# Side-chain preferences at the interface of a nanobody and a MarR-type protein

The target was an HTH marR-type domain-containing protein: MPAPRDWTDTHLDDWLAVLPHLDRDIEGIVTRAKRLTDHLRRVKERSLTETGLERHEYETLHKLSGRGGRATPSELAADLDLAPASVTGRLDGLEHRGFLVRTPSATDRRRVDVAITEAGTTAWRAALDRLGDEEDRVLGVLSAPERARLSALLRRVMAEVERS

The starting binder was a 123-residue nanobody: EVQLVESGGGLVQPGGSLRLSCAASGFSVRIYYISWVRQAPGKGLEWIGVILGQGGTEYNPSLKSLVTISRDNSKNTLYLQMNSLRAEDTATYYCARDGGNAAKYKDLTGAIWGQGTTVTVSS

Predicted starting complex, target first:
């Protein structure tokens, strides 16, 4: 049998007493998925406070790093789903803090290249490291084969979600 | 102490396959950009590819069809899968962690290097 009862088991006992036709496994999956993502989000917020990054600063550095540390403002605006003026404001703040630099493109003077700095990399990695530690801790209670199976099952569910 | 240790090298016949490992200690492989690089006898360094922080990969275009880089975060280890090996793939293979600036991940000045593992492709 799996691990001892959790909060969701008690929650579902109460609901099923009122709505006995609910599928316990479906409700359990949905409730636990929400609680897991809420937990990881709260840890991210706490970690950002501890590293001195605001959420929007981390998000911008994270997207920039995902592109190999270099991007255009337009690419970042698309990645962040932001209007151009909002991205410009974020880049101004990050550049003031020394976390990135903007330089005119060598091949097109009308374009600006955004590059993360060493200080920006350090700040981004500090936050990322704390986030990954919590993910590893909580998902680490599963074996490697169990994680692979769970990921595969979620992939199948997401394929249906993404069909529409 | 930050260390990278490559293993899995050896003698392999042409057309064969080999998987190399790069075990990291003192840092997490998921937060640094780590490259595979090789050096054939008497030749300069040749960049093979890199794994980025979110798990994306980028390869030397001339080698892209022959190699696959992967990562196992739970073992803090990277892998280089090589297929269809030829005599010119004989080299010492290294992994290298970026020097601290993600925008300069291809500039391995100041990178942290492993000791290397030797692959010999010979009949």

The site comprised the target helix running through T121, W124, R125 and D129 to D136, together with a helix end and loop spanning S65 to R70. Binder CDR1 lay along the former, CDR2 sat near target G66, and CDR3 reached both the helix and the loop. Residues are numbered sequentially along each chain, not by an antibody scheme.

All structures and binding outcomes were computed predictions, not measurements. Each variant was made from the best design so far, called the working design, and its mutations were carried forward only where stated.

## Contacts across the three CDRs

In S28R+Q54V, binder S28 had only grazed target D129, while Q54 had hydrogen-bonded to target H62 and rested against H62 and G66. Predicted binding surpassed that of the starting design, and this variant became the working design. R28 formed salt bridges with target D129 and D133, V54 retained the G66 contact, and binder R30 gained a hydrogen bond to the target G132 backbone. Charge complementarity plausibly helped, although the mutations were not assessed separately.

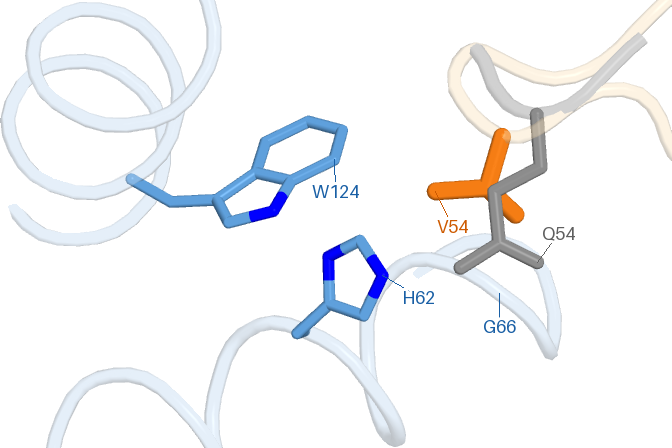
Q54V near target H62, G66 and W124, with the old side chain gray, the new one orange and target residues blue. The close-ups each come from a single predicted structure, whose polar contacts are dashed; the text follows the consensus of the predictions, so the two can differ.

Y33S+A102V altered a tyrosine that hydrogen-bonded to the target S65 backbone and touched G68 and W124, and an alanine whose backbone hydrogen-bonded to target T121. Binding was expected to be weaker than the working design's. No reliable pose emerged; losing the aromatic ring or crowding T121 could each have been responsible.

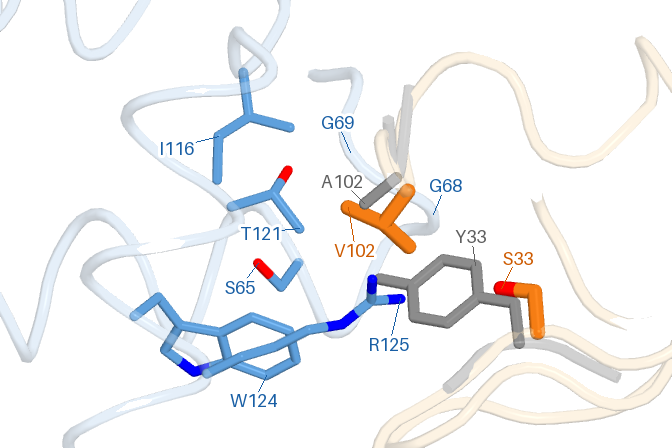
Y33S+A102V near target S65, G68, T121 and W124.

V54E+N101Y replaced residues lying against target G66 and E118, respectively. In the prediction, this binder underperformed the working design. Its placement was uncertain, so contacts could not distinguish the effect of added charge from that of added bulk.

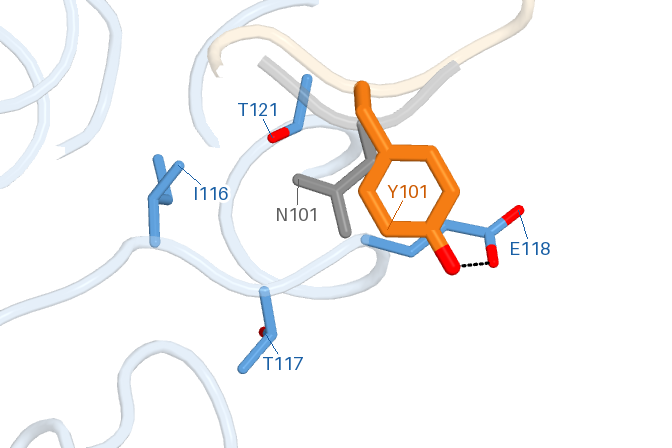
N101Y near target I116, T117, E118 and T121.

G53P changed a CDR2 glycine that scarcely reached target W124. For binding, the mutation was predicted to be beneficial, and it was retained. Proline packed against W124, although binder Y33 and L52 lost contact with target G68, and R30 lost its bond to target G132. The compact ring probably offered the indole a nonpolar partner while stiffening the loop.

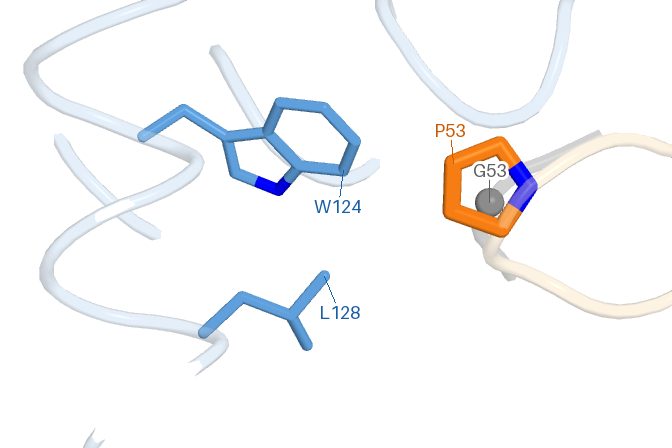
G53P near target W124 and L128.

## CDR1 and the acidic stretch of helix

R28Q exchanged the arginine paired with target D129 and D133 for a neutral amide. The variant was predicted to bind far less strongly than the working design and could not be placed with confidence. Glutamine can donate hydrogen bonds but cannot form salt bridges, which suggests that the positive charge mattered.

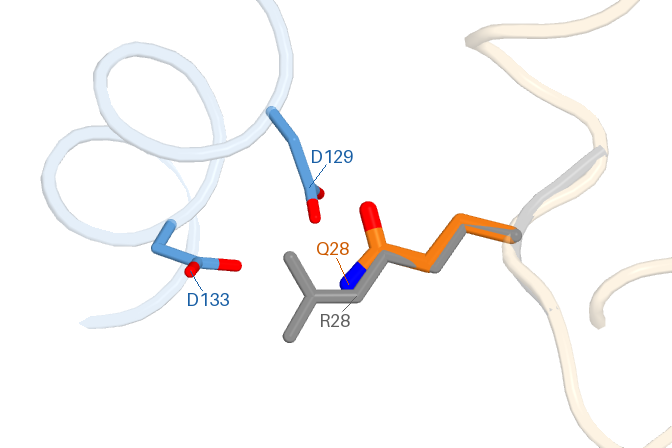
R28Q, laid onto the earlier design's pose, near target D129 and D133.

R28Y+Y105T replaced the same salt-bridging arginine and a CDR3 tyrosine resting on target G68. Computed binding trailed that of the working design by a wide margin, with no dependable pose. Losing the charge may have sufficed, leaving the effect of Y105T unknown.

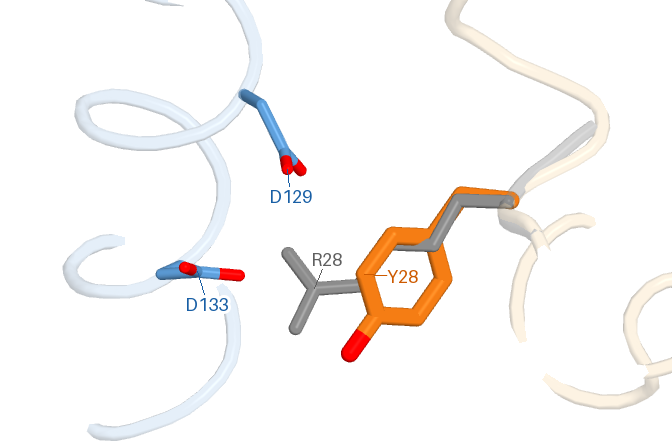
R28Y, laid onto the earlier design's pose, near target D129 and D133.

## Nonpolar packing by CDR1 and CDR2

In L52F+V54A, the leucine had only brushed target S65, G66 and G68, while the valine had contacted G66. Binding was expected to be stronger than the working design's, and both mutations were carried forward. F52 lay against target G66 and G68, whereas A54 made no persistent contact. Glycines leave backbone exposed for a flat ring to cover, a plausible source of the gain, though shortening residue 54 may also have contributed.

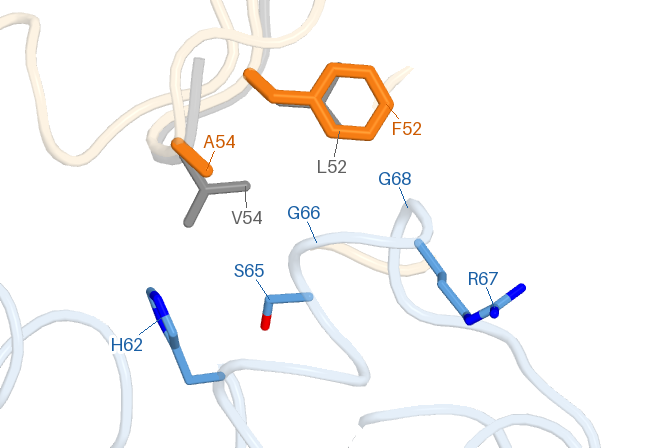
L52F+V54A near target H62, S65, G66 and G68.

I31H changed an isoleucine that packed against target R125, L128 and D129 and hydrogen-bonded to R125 through its backbone. As modelled, the binder greatly underperformed the working design. Histidine kept the backbone bond and added a hydrogen bond to D129, but stopped packing against R125. Binder R28 and R30 lost their salt bridges to D129, and R30 its bond to that residue's backbone. The new polar contact apparently displaced more valuable ones.

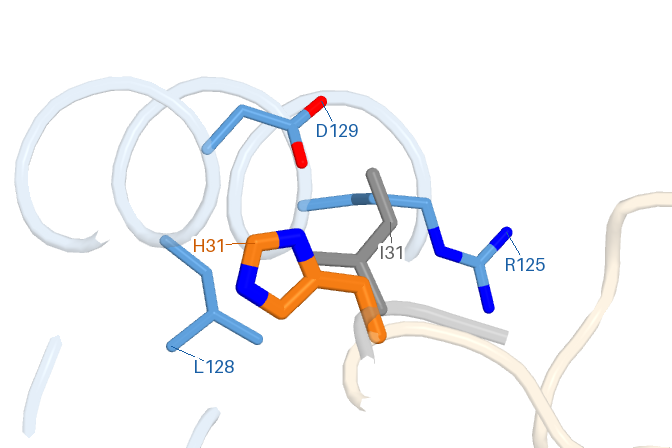
I31H near target R125, L128 and D129.

P53W enlarged the residue resting on target W124. For predicted binding, this was strongly detrimental. Tryptophan reached target H62, S65 and W124, and binder Y33 regained target G68. Binder R30, however, lost its bonds to target D129 and D133 while gaining a salt bridge to E135. The bulky ring may have shifted the nanobody, gaining local contact at the expense of CDR1.

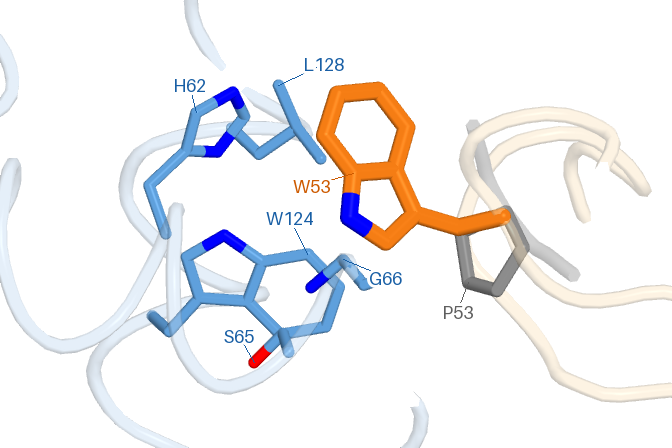
P53W near target H62, S65 and W124.

## The target loop and neighbouring helix

A103Y replaced an alanine that nestled against target G69 and R70, its backbone hydrogen-bonded to R70. The variant was predicted to bind much less strongly than the working design. No convincing pose was found; the ring was probably too large for so close an approach.

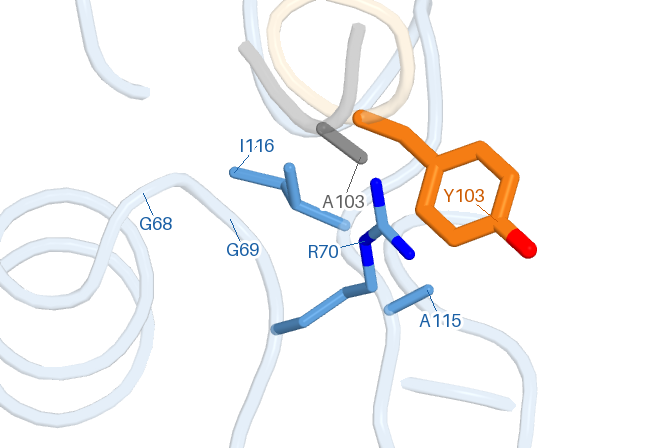
A103Y near target G69, R70 and I116.

R28K+I31H altered the arginine bridging target D129 and D133 and the isoleucine against target R125, L128 and D129. Modelled binding fell far behind that of the working design. K28 paired only with D133, H31 again hydrogen-bonded to D129, and binder R30 lost its bonds to D129 and its packing against target G132. The resemblance to I31H alone meant that lysine could not be judged separately.

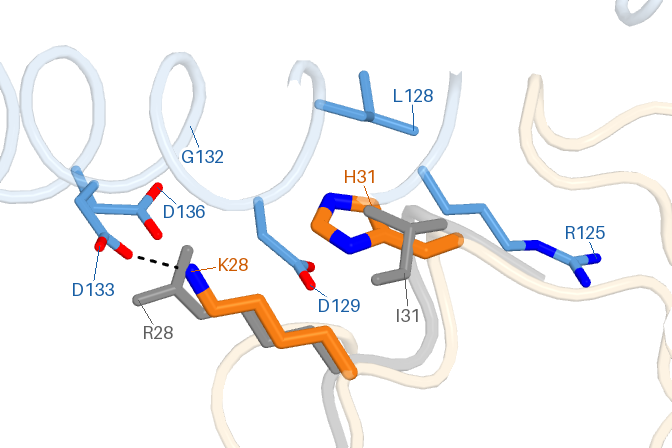
R28K+I31H near target R125, L128, D129 and D133.

In N101G+A102V, the asparagine had only skimmed target I116, T117, E118 and T121, while the alanine had touched and hydrogen-bonded to T121. Binding was expected to be far weaker than the working design's, and the pose was unresolved. Both variants containing A102V had lost ground, consistent with limited room, but glycine could also have loosened CDR3.

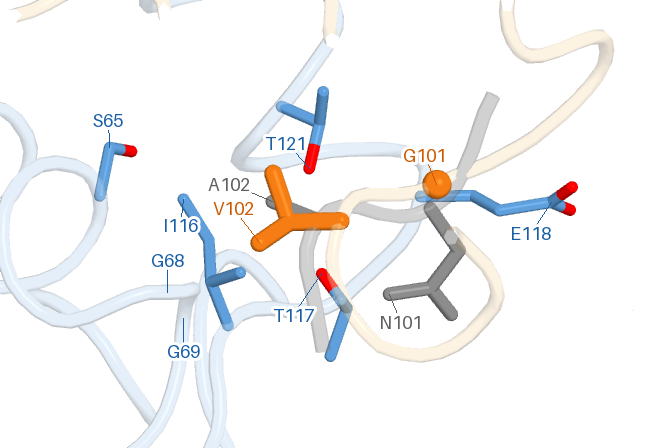
N101G+A102V near target I116, E118 and T121.

P53L+A103E replaced the proline against target W124 and the alanine against target G69 and R70. This binder was computed to perform far below the working design and lacked a reliable pose. Either larger side chain might have disrupted a close fit.

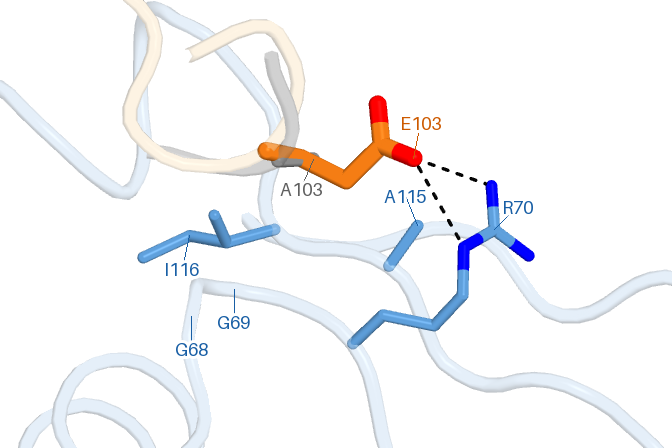
A103E near target G69, R70 and I116.

A103T introduced a branched side chain at the alanine touching target G69 and R70. The predicted effect on binding was highly detrimental. Threonine preserved those contacts and added target I116, but binder R30 lost its salt bridges to target D129 and D133, and binder Y33 exchanged target W124 for G68. Even modest bulk here appeared to disturb distant parts of the interface.

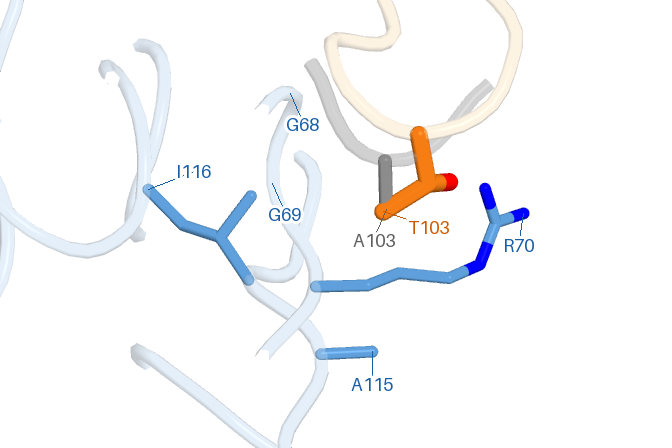
A103T near target G69, R70, A115 and I116.

## CDR3 around target T121 and R125

D98E+A102P changed the aspartate salt-bridged to target R125 and the alanine whose backbone bonded to target T121. The variant was predicted to bind far more weakly than the working design, without a trustworthy placement. Glutamate may have mispositioned the charge, or proline, which lacks a backbone NH, may have disrupted the approach to T121.

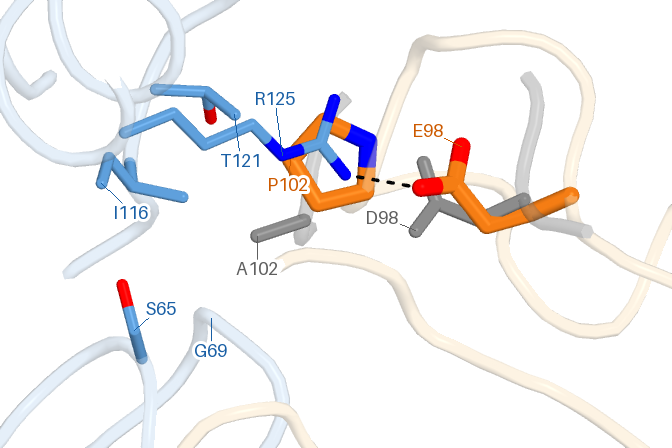
D98E+A102P near target T121 and R125.

P53D+G100M replaced the proline on target W124 and a glycine in marginal contact with target E118, T121 and R125. Predicted binding lagged far behind that of the working design, and the pose remained uncertain. A carboxylate beside the indole and added bulk in CDR3 were both plausible causes.

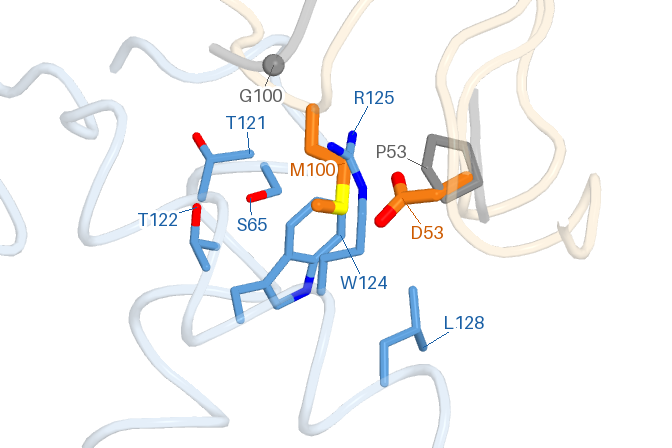
P53D+G100M, laid onto the earlier design's pose, near target T121, W124 and R125.

G100L changed only that glycine, at the fringe of target E118, T121 and R125. Binding was expected to be much weaker than the working design's, and no dependable pose resulted. Glycine's sparse contacts did not explain the loss; the loop may have needed its small size or backbone freedom.

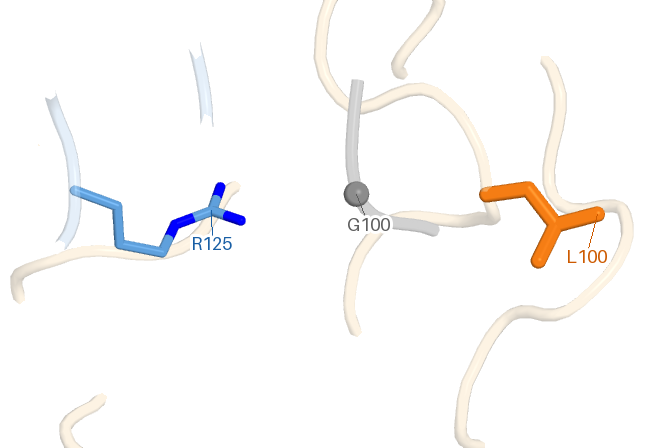
G100L, laid onto the earlier design's pose, near target R125.

## The interface as a whole

The best design carried S28R+L52F+G53P+Q54A and was predicted to bind far better than the start, with moderate confidence in its modelled interface.

Its sequence was: EVQLVESGGGLVQPGGSLRLSCAASGFRVRIYYISWVRQAPGKGLEWIGVIFPAGGTEYNPSLKSLVTISRDNSKNTLYLQMNSLRAEDTATYYCARDGGNAAKYKDLTGAIWGQGTTVTVSS

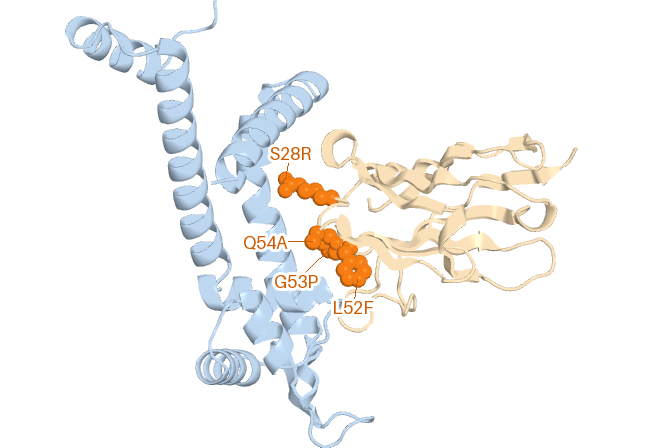
The final complex, with the target pale blue, the binder pale orange and side chains differing from the start as orange spheres.

The predictions favored arginines at binder positions 28 and 30, facing the acidic patch of target D129, D133 and D136, with nonpolar I31 alongside. They favored a compact proline at 53 against target W124, and phenylalanine at 52 over target G66 and G68, accompanied by alanine at 54. Binder Y33, D98, A102 and Y105 supplied contacts to target S65, R125, T121 and G68, respectively, although none was mutated alone.

The changes to avoid, by these predictions, were a neutral residue at 28, histidine at 31, tryptophan at 53, and enlargement of binder G100 or A103. Added local contacts did not pay when the CDR1 salt bridges to target D129 were lost with them.